# Nanobody variants against ribosomal protein bS6

The target is the bacterial small ribosomal subunit protein bS6.

Target sequence: MRKPYEMVFILRPDLDEAQVRAAVERVTARIVERGGEVRSTEPWGKRRLAYPIRKHREGYYVLVRFDLDGQRVQDLKSAVALHEEVIRFLVCEAVPVQAPEAPAPVAAEAVPAGGGEAGC

Starting nanobody (numbered sequentially, not by an antibody scheme): EVQLVESGGGLVQAGGSLRLSCAASGSIRFVLEMGWYRQAPGKQRVVVASIRFDDDTYYSNSVKGRFTISRDNAKNTVYLQMNSLKPEDTAVYYCWLLGRGAREYWGQGTQVTVSS

Co-folded model of the target and the binder:
Amino acid sequence: MRKPYEMVFILRPDLDEAQVRAAVERVTARIVERGGEVRSTEPWGKRRLAYPIRKHREGYYVLVRFDLDGQRVQDLKSAVALHEEVIRFLVCEAVPVQAPEAPAPVAAEAVPAGGGEAGC
Amino acid sequence: EVQLVESGGGLVQAGGSLRLSCAASGSIRFVLEMGWYRQAPGKQRVVVASIRFDDDTYYSNSVKGRFTISRDNAKNTVYLQMNSLKPEDTAVYYCWLLGRGAREYWGQGTQVTVSS
């Protein structure tokens, strides 16, 4: 059964704009190839990393929201791991927000509404 | 407008333990990673430990085996259990949150002092 997911991946910092677009297309193609559907891609841009990853101190962040059969997620991770341009990634099941968008959660009594977490 | 509030700092003898807490509040739509940095007098602020949304953790070499990071997603709170504390762990400890757009948020800092 398809479930909503989010993936954040970090690209090598030495890619130009065209190379970034091509990398995003290649990585998101791995989702479509597995019967998934890409809902959105959101580039966050180049950022200094909190700690070095593969000796890089910067990376280009991209958020992808997608639907995929949960049984295919491990296969997707294996495929994304083969991309040399991706220096790190994570995939998390997106948890729908139950509360309205308006109030920010407070650590007190109202916060853990079913699922409780922000998406990945 | 995310606010981070640290607690749990203080003075402790070498070999002792402290537990730091950091609660995130405000307009929290997305949390990619939370963690702790520290800044000793005259030094640059450096990462101590972090935990990602998928529970992957990072520890600096100086704290591995002694410090443990954990989180409570229901409360948007991160904890740092600090055991076997040494005088060189003395620093201001800052809570850190990486949110949507890779935007960084910082707490005000809490002083940890380890006496010999």

Nothing here is measured in a lab: structures and outcomes alike are computed.

## 1. R100Y

Basically, R100Y pushes predicted binding upward. In CDR3, arginine forms a salt bridge with target E42 but sits near the positive target R65. Tyrosine hydrogen-bonds to E42 and rests against target W44 and L63, probably gaining nonpolar contact while relieving repulsion. This variant becomes the baseline.

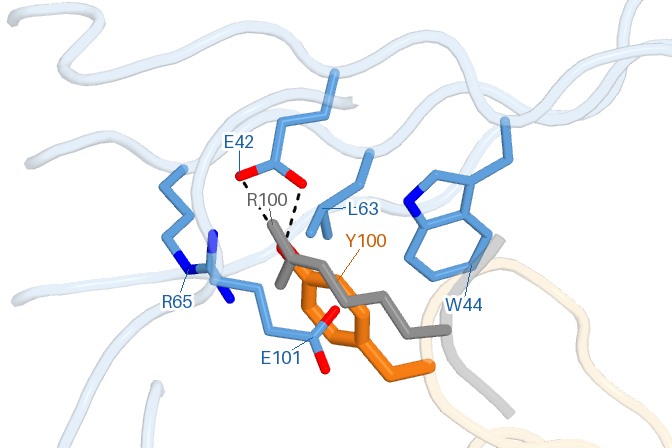
R100Y near target E42, W44, L63 and R65, with the old side chain gray, the new one orange and target residues blue. Only one of the repeated predictions is pictured each time, with dashes for its possible hydrogen bonds; a bond that most other predictions lack is treated as absent in the text.

## 2. Y100S, G101S

With Y100S and G101S, predicted binding comes out far weaker than for the baseline, which stays. No reliable complex emerges. Serine is probably too short to reproduce Y100's contacts with target E42, W44 and L63, though the replacement of G101, whose backbone hydrogen-bonds to target R47, may contribute.

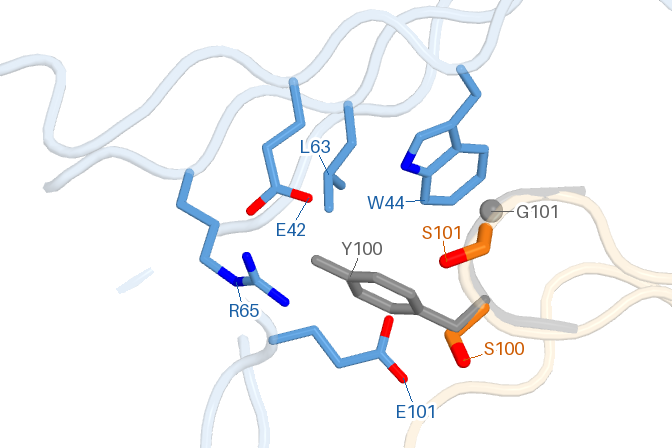
Y100S and G101S laid onto the earlier pose, near target E42, W44 and L63.

## 3. E33R

Per the model, E33R probably impairs recognition of the target severely, and it is dropped. The CDR1 glutamate hydrogen-bonds to target Y51. A longer, oppositely charged residue may not fit there, but the placement is too uncertain to tell.

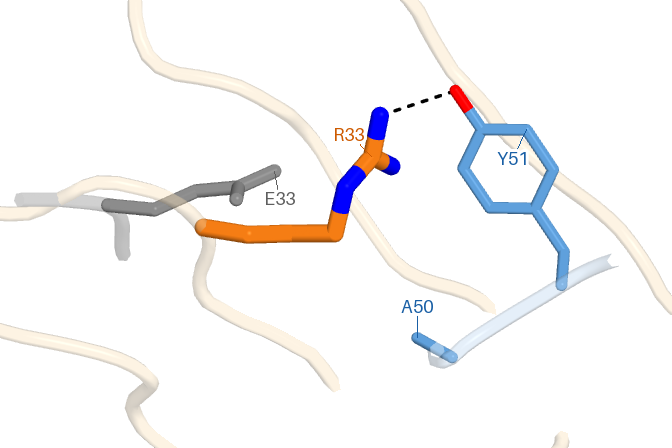
E33R beside target A50 and Y51.

## 4. L98R

Basically, L98R pushes predicted binding sharply upward. Like leucine, the CDR3 arginine lies against target Y61, but it also hydrogen-bonds to the backbone of target R48. That bond plausibly outweighs the like charge of target R47 nearby. The binder repositions, losing contacts from L32 to target L90 and from E33 to target Y51. This is the new baseline.

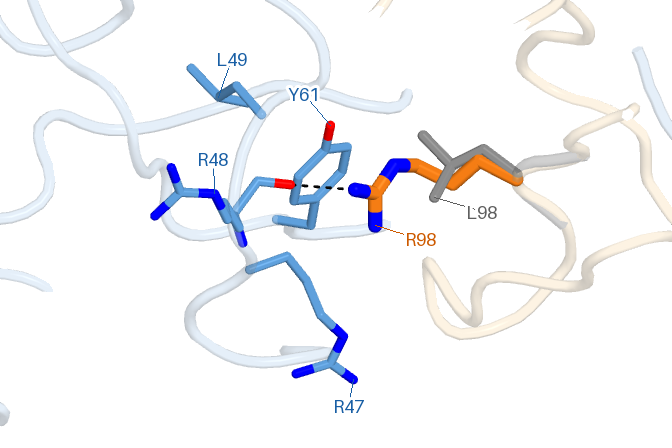
L98R near target R47, R48 and Y61, with the old binder laid onto the new pose.

## 5. R52W, D55G

With R52W and D55G, predicted binding comes out stronger, and both join the baseline. In CDR2, R52 presses against target R88, another positive charge. Tryptophan removes that repulsion, spreads across target I10, Y51, R88 and L90, and hydrogen-bonds to Y51. Position 55 has no lasting contact either way, although glycine could alter the loop, so their shares remain unresolved.

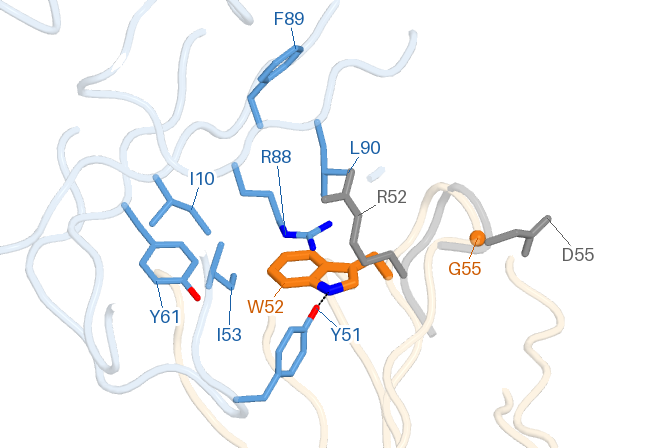
R52W and D55G, with target I10, Y51, R88 and L90.

## 6. G26Y, V31I, A102I

Per the model, G26Y, V31I and A102I together probably impair recognition, so none is kept. Y26 reaches target P103, and I102 adds target W44 and a backbone hydrogen bond with target R47. However, position 31 loses its backbone bond with target C120, binder F30 leaves target L63 and C120, and binder R98 no longer rests on target Y61. The extra bulk may displace more useful contacts.

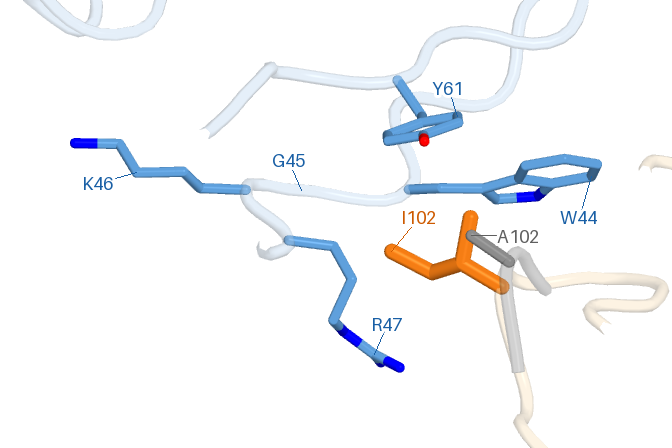
A102I near target W44, R47 and Y61.

## 7. R98G, Y100R, A102P

Basically, R98G, Y100R and A102P push predicted binding far downward, and the baseline holds. The model cannot place this variant reliably. Glycine removes the side chain bonded to target R48 and Y61, arginine takes away the ring against target W44, and proline may constrain CDR3 beside target R47. Any of these could contribute.

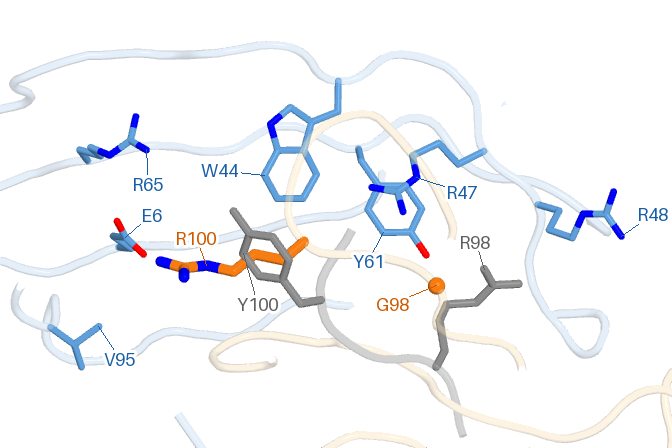
Y100R and R98G, with target W44, R47, R48 and Y61.

## 8. F30W, M34R, F53R

With F30W, M34R and F53R, predicted binding comes out stronger, and all three enter the baseline. In CDR1, W30 keeps target W44, trades target L63 and C120 for V8, and hydrogen-bonds to target E6. In CDR2, R53 retains target C92 and C120 while forming a salt bridge with E6. Position 34 stays out of steady contact. Pairing with the acidic E6 is a plausible explanation, though no replacement is isolated.

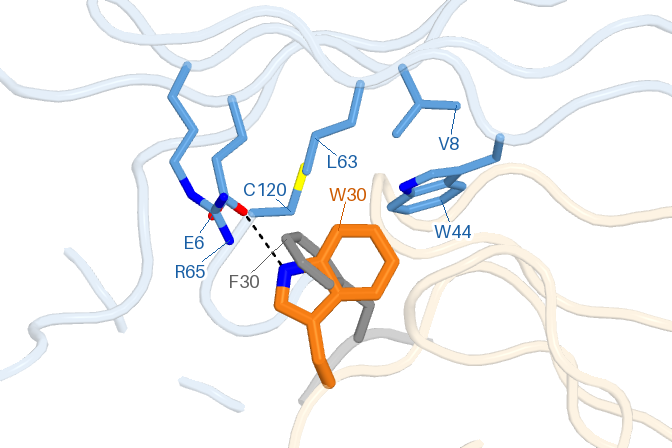
F30W among target E6, V8, W44 and L63.

## 9. L32N, G55E, R98F

Per the model, L32N, G55E and R98F probably impair recognition, and they are discarded. In CDR1, polar asparagine only grazes target V8, Y61 and L90, a largely hydrophobic patch that leucine covers. F98 keeps Y61 but cannot hydrogen-bond to target R48 as arginine does, and binder G101 loses its bond to target R47. E55 finds no steady partner.

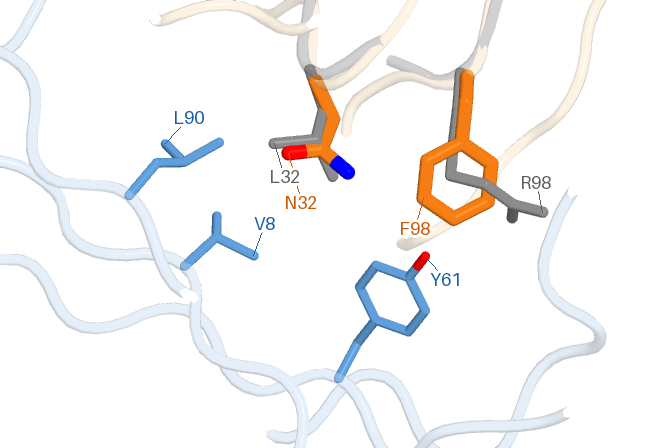
R98F and L32N near target V8, Y61 and L90, with the old binder laid onto the new pose.

## 10. G101E

Basically, G101E leaves predicted binding where it is, and the baseline is unchanged. The backbone hydrogen bond to target R47 survives. Glutamate touches target W44, but binder A102 leaves W44 and binder R98 loosens from R47, so the changes may cancel.

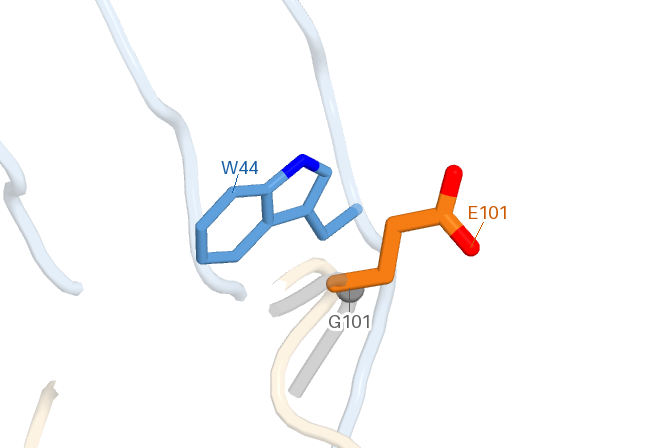
G101E beside target W44.

## 11. L32R, G55N, G101P

With L32R, G55N and G101P, predicted binding comes out far weaker than for the baseline, which stands. R32 gives up target V8 and Y61 and forms a salt bridge with target E6, while binder W30 and R53 lose their bonds to it. A charge on this hydrophobic patch may disrupt the arrangement around E6. P101 keeps the backbone bond to target R47, and N55 makes no lasting contact.

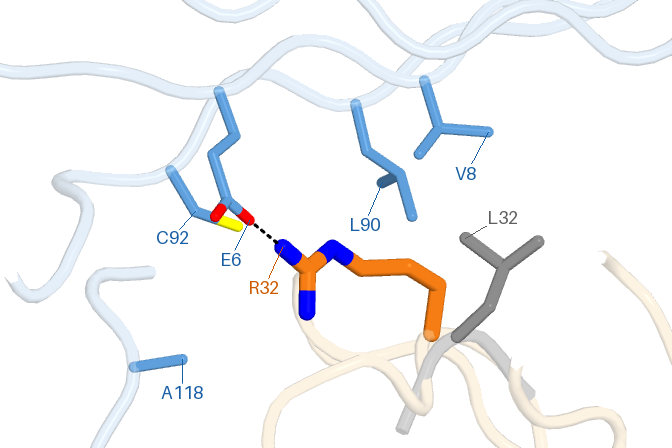
L32R near target E6, V8 and L90, with the old binder laid onto the new pose.

## 12. G55P, Y58I, W96M

Per the model, G55P, Y58I and W96M probably impair recognition, so they are left behind. Isoleucine still meets target Y51, but methionine loses the contact that W96, in CDR3, makes with target A50. Smaller side chains may cover this target loop less well, and proline could distort CDR2.

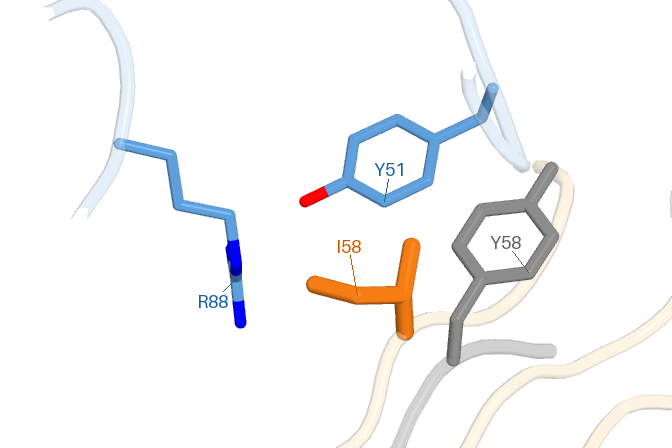
Y58I with target Y51 and R88.

## 13. D56E, G101S

Basically, D56E and G101S move predicted binding neither way, and neither is adopted. The CDR2 salt bridge with target R88 persists, as does the backbone bond from position 101 to target R47. Serine's tolerance here suggests that Y100S was the main problem in variant 2, although the baseline has since changed.

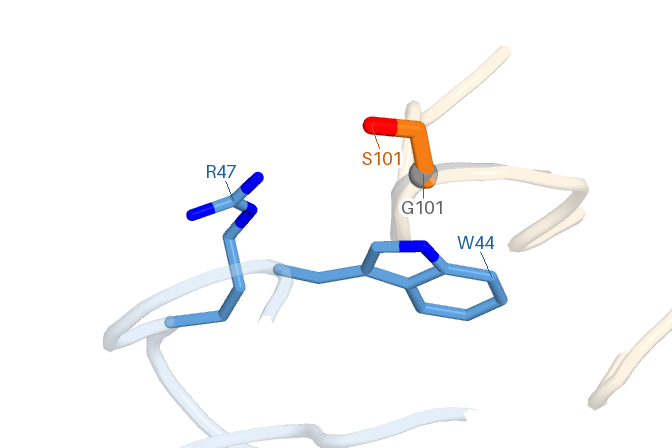
G101S beside target W44 and R47.

## 14. D56T

With D56T, predicted binding comes out about equal to the baseline, which keeps aspartate. Threonine loses the salt bridge and only brushes target R88. That charge pair apparently adds little, perhaps because water competes for both partners.

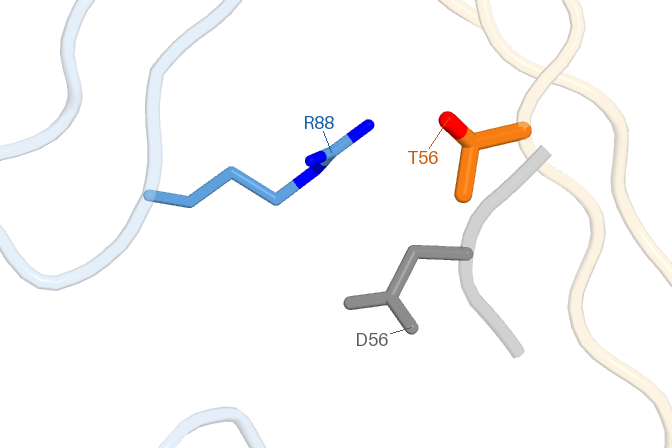
D56T beside target R88.

## 15. Y58M, R98A

Per the model, Y58M and R98A probably impair recognition severely, and both are rejected. No dependable complex forms. Alanine cannot reproduce arginine's reach to target R47, R48 and Y61, and methionine removes the ring beside target Y51. The result fits an important role for R98 without isolating it.

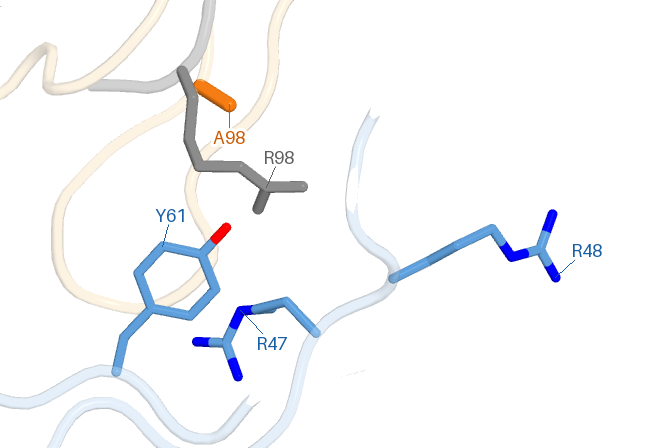
R98A laid onto the earlier pose, near target R47, R48 and Y61.

## 16. D56E

Basically, D56E alone makes no difference to predicted binding, and the baseline stays. The longer acid keeps the salt bridge with target R88 as the binder adjusts. Aspartate, glutamate and threonine all fare alike here.

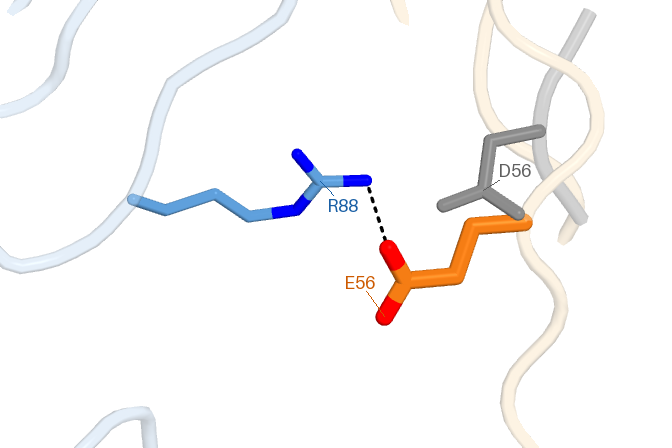
D56E beside target R88.

## What the predictions favor

The best design is variant 8, carrying F30W, M34R, R52W, F53R, D55G, L98R and R100Y. Its modelled interface is confident, and its predicted binding is far stronger than at the start.

Final sequence: EVQLVESGGGLVQAGGSLRLSCAASGSIRWVLERGWYRQAPGKQRVVVASIWRDGDTYYSNSVKGRFTISRDNAKNTVYLQMNSLKPEDTAVYYCWLRGYGAREYWGQGTQVTVSS

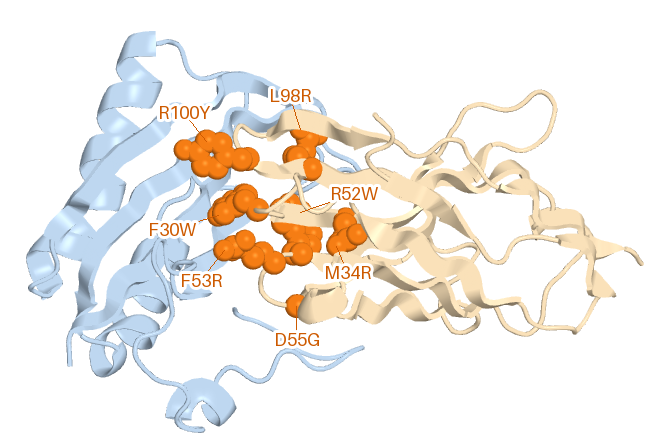
The final complex, with the target pale blue, the binder pale orange and side chains that differ from the start as orange spheres.

The predictions favor covering the target's strands with side chains that combine nonpolar surface and a hydrogen bond. The clearest cases are in CDR3: arginine at binder position 98, lying along target Y61 and reaching the R48 backbone, and tyrosine at 100, spanning target E42, W44 and L63.

Evidence from combined replacements also favors binder W52 over target I10, Y51, R88 and L90, binder W30 and R53 around target E6, and hydrophobic L32 on target V8, Y61 and L90. Binder Y58 and W96 appear worth keeping against the target's A50–Y51 loop. Binder positions 56 and 101 are more permissive, the latter probably because it bonds through its backbone.

The predictions disfavor arginine at binder position 33, as well as combinations that shorten 98 or 100 or put a polar or charged residue at 32. Arginine next to target R65 or R88 also fares worse than an aromatic alternative, but charge alone is a poor guide, since binder R98 is favored even beside target R47.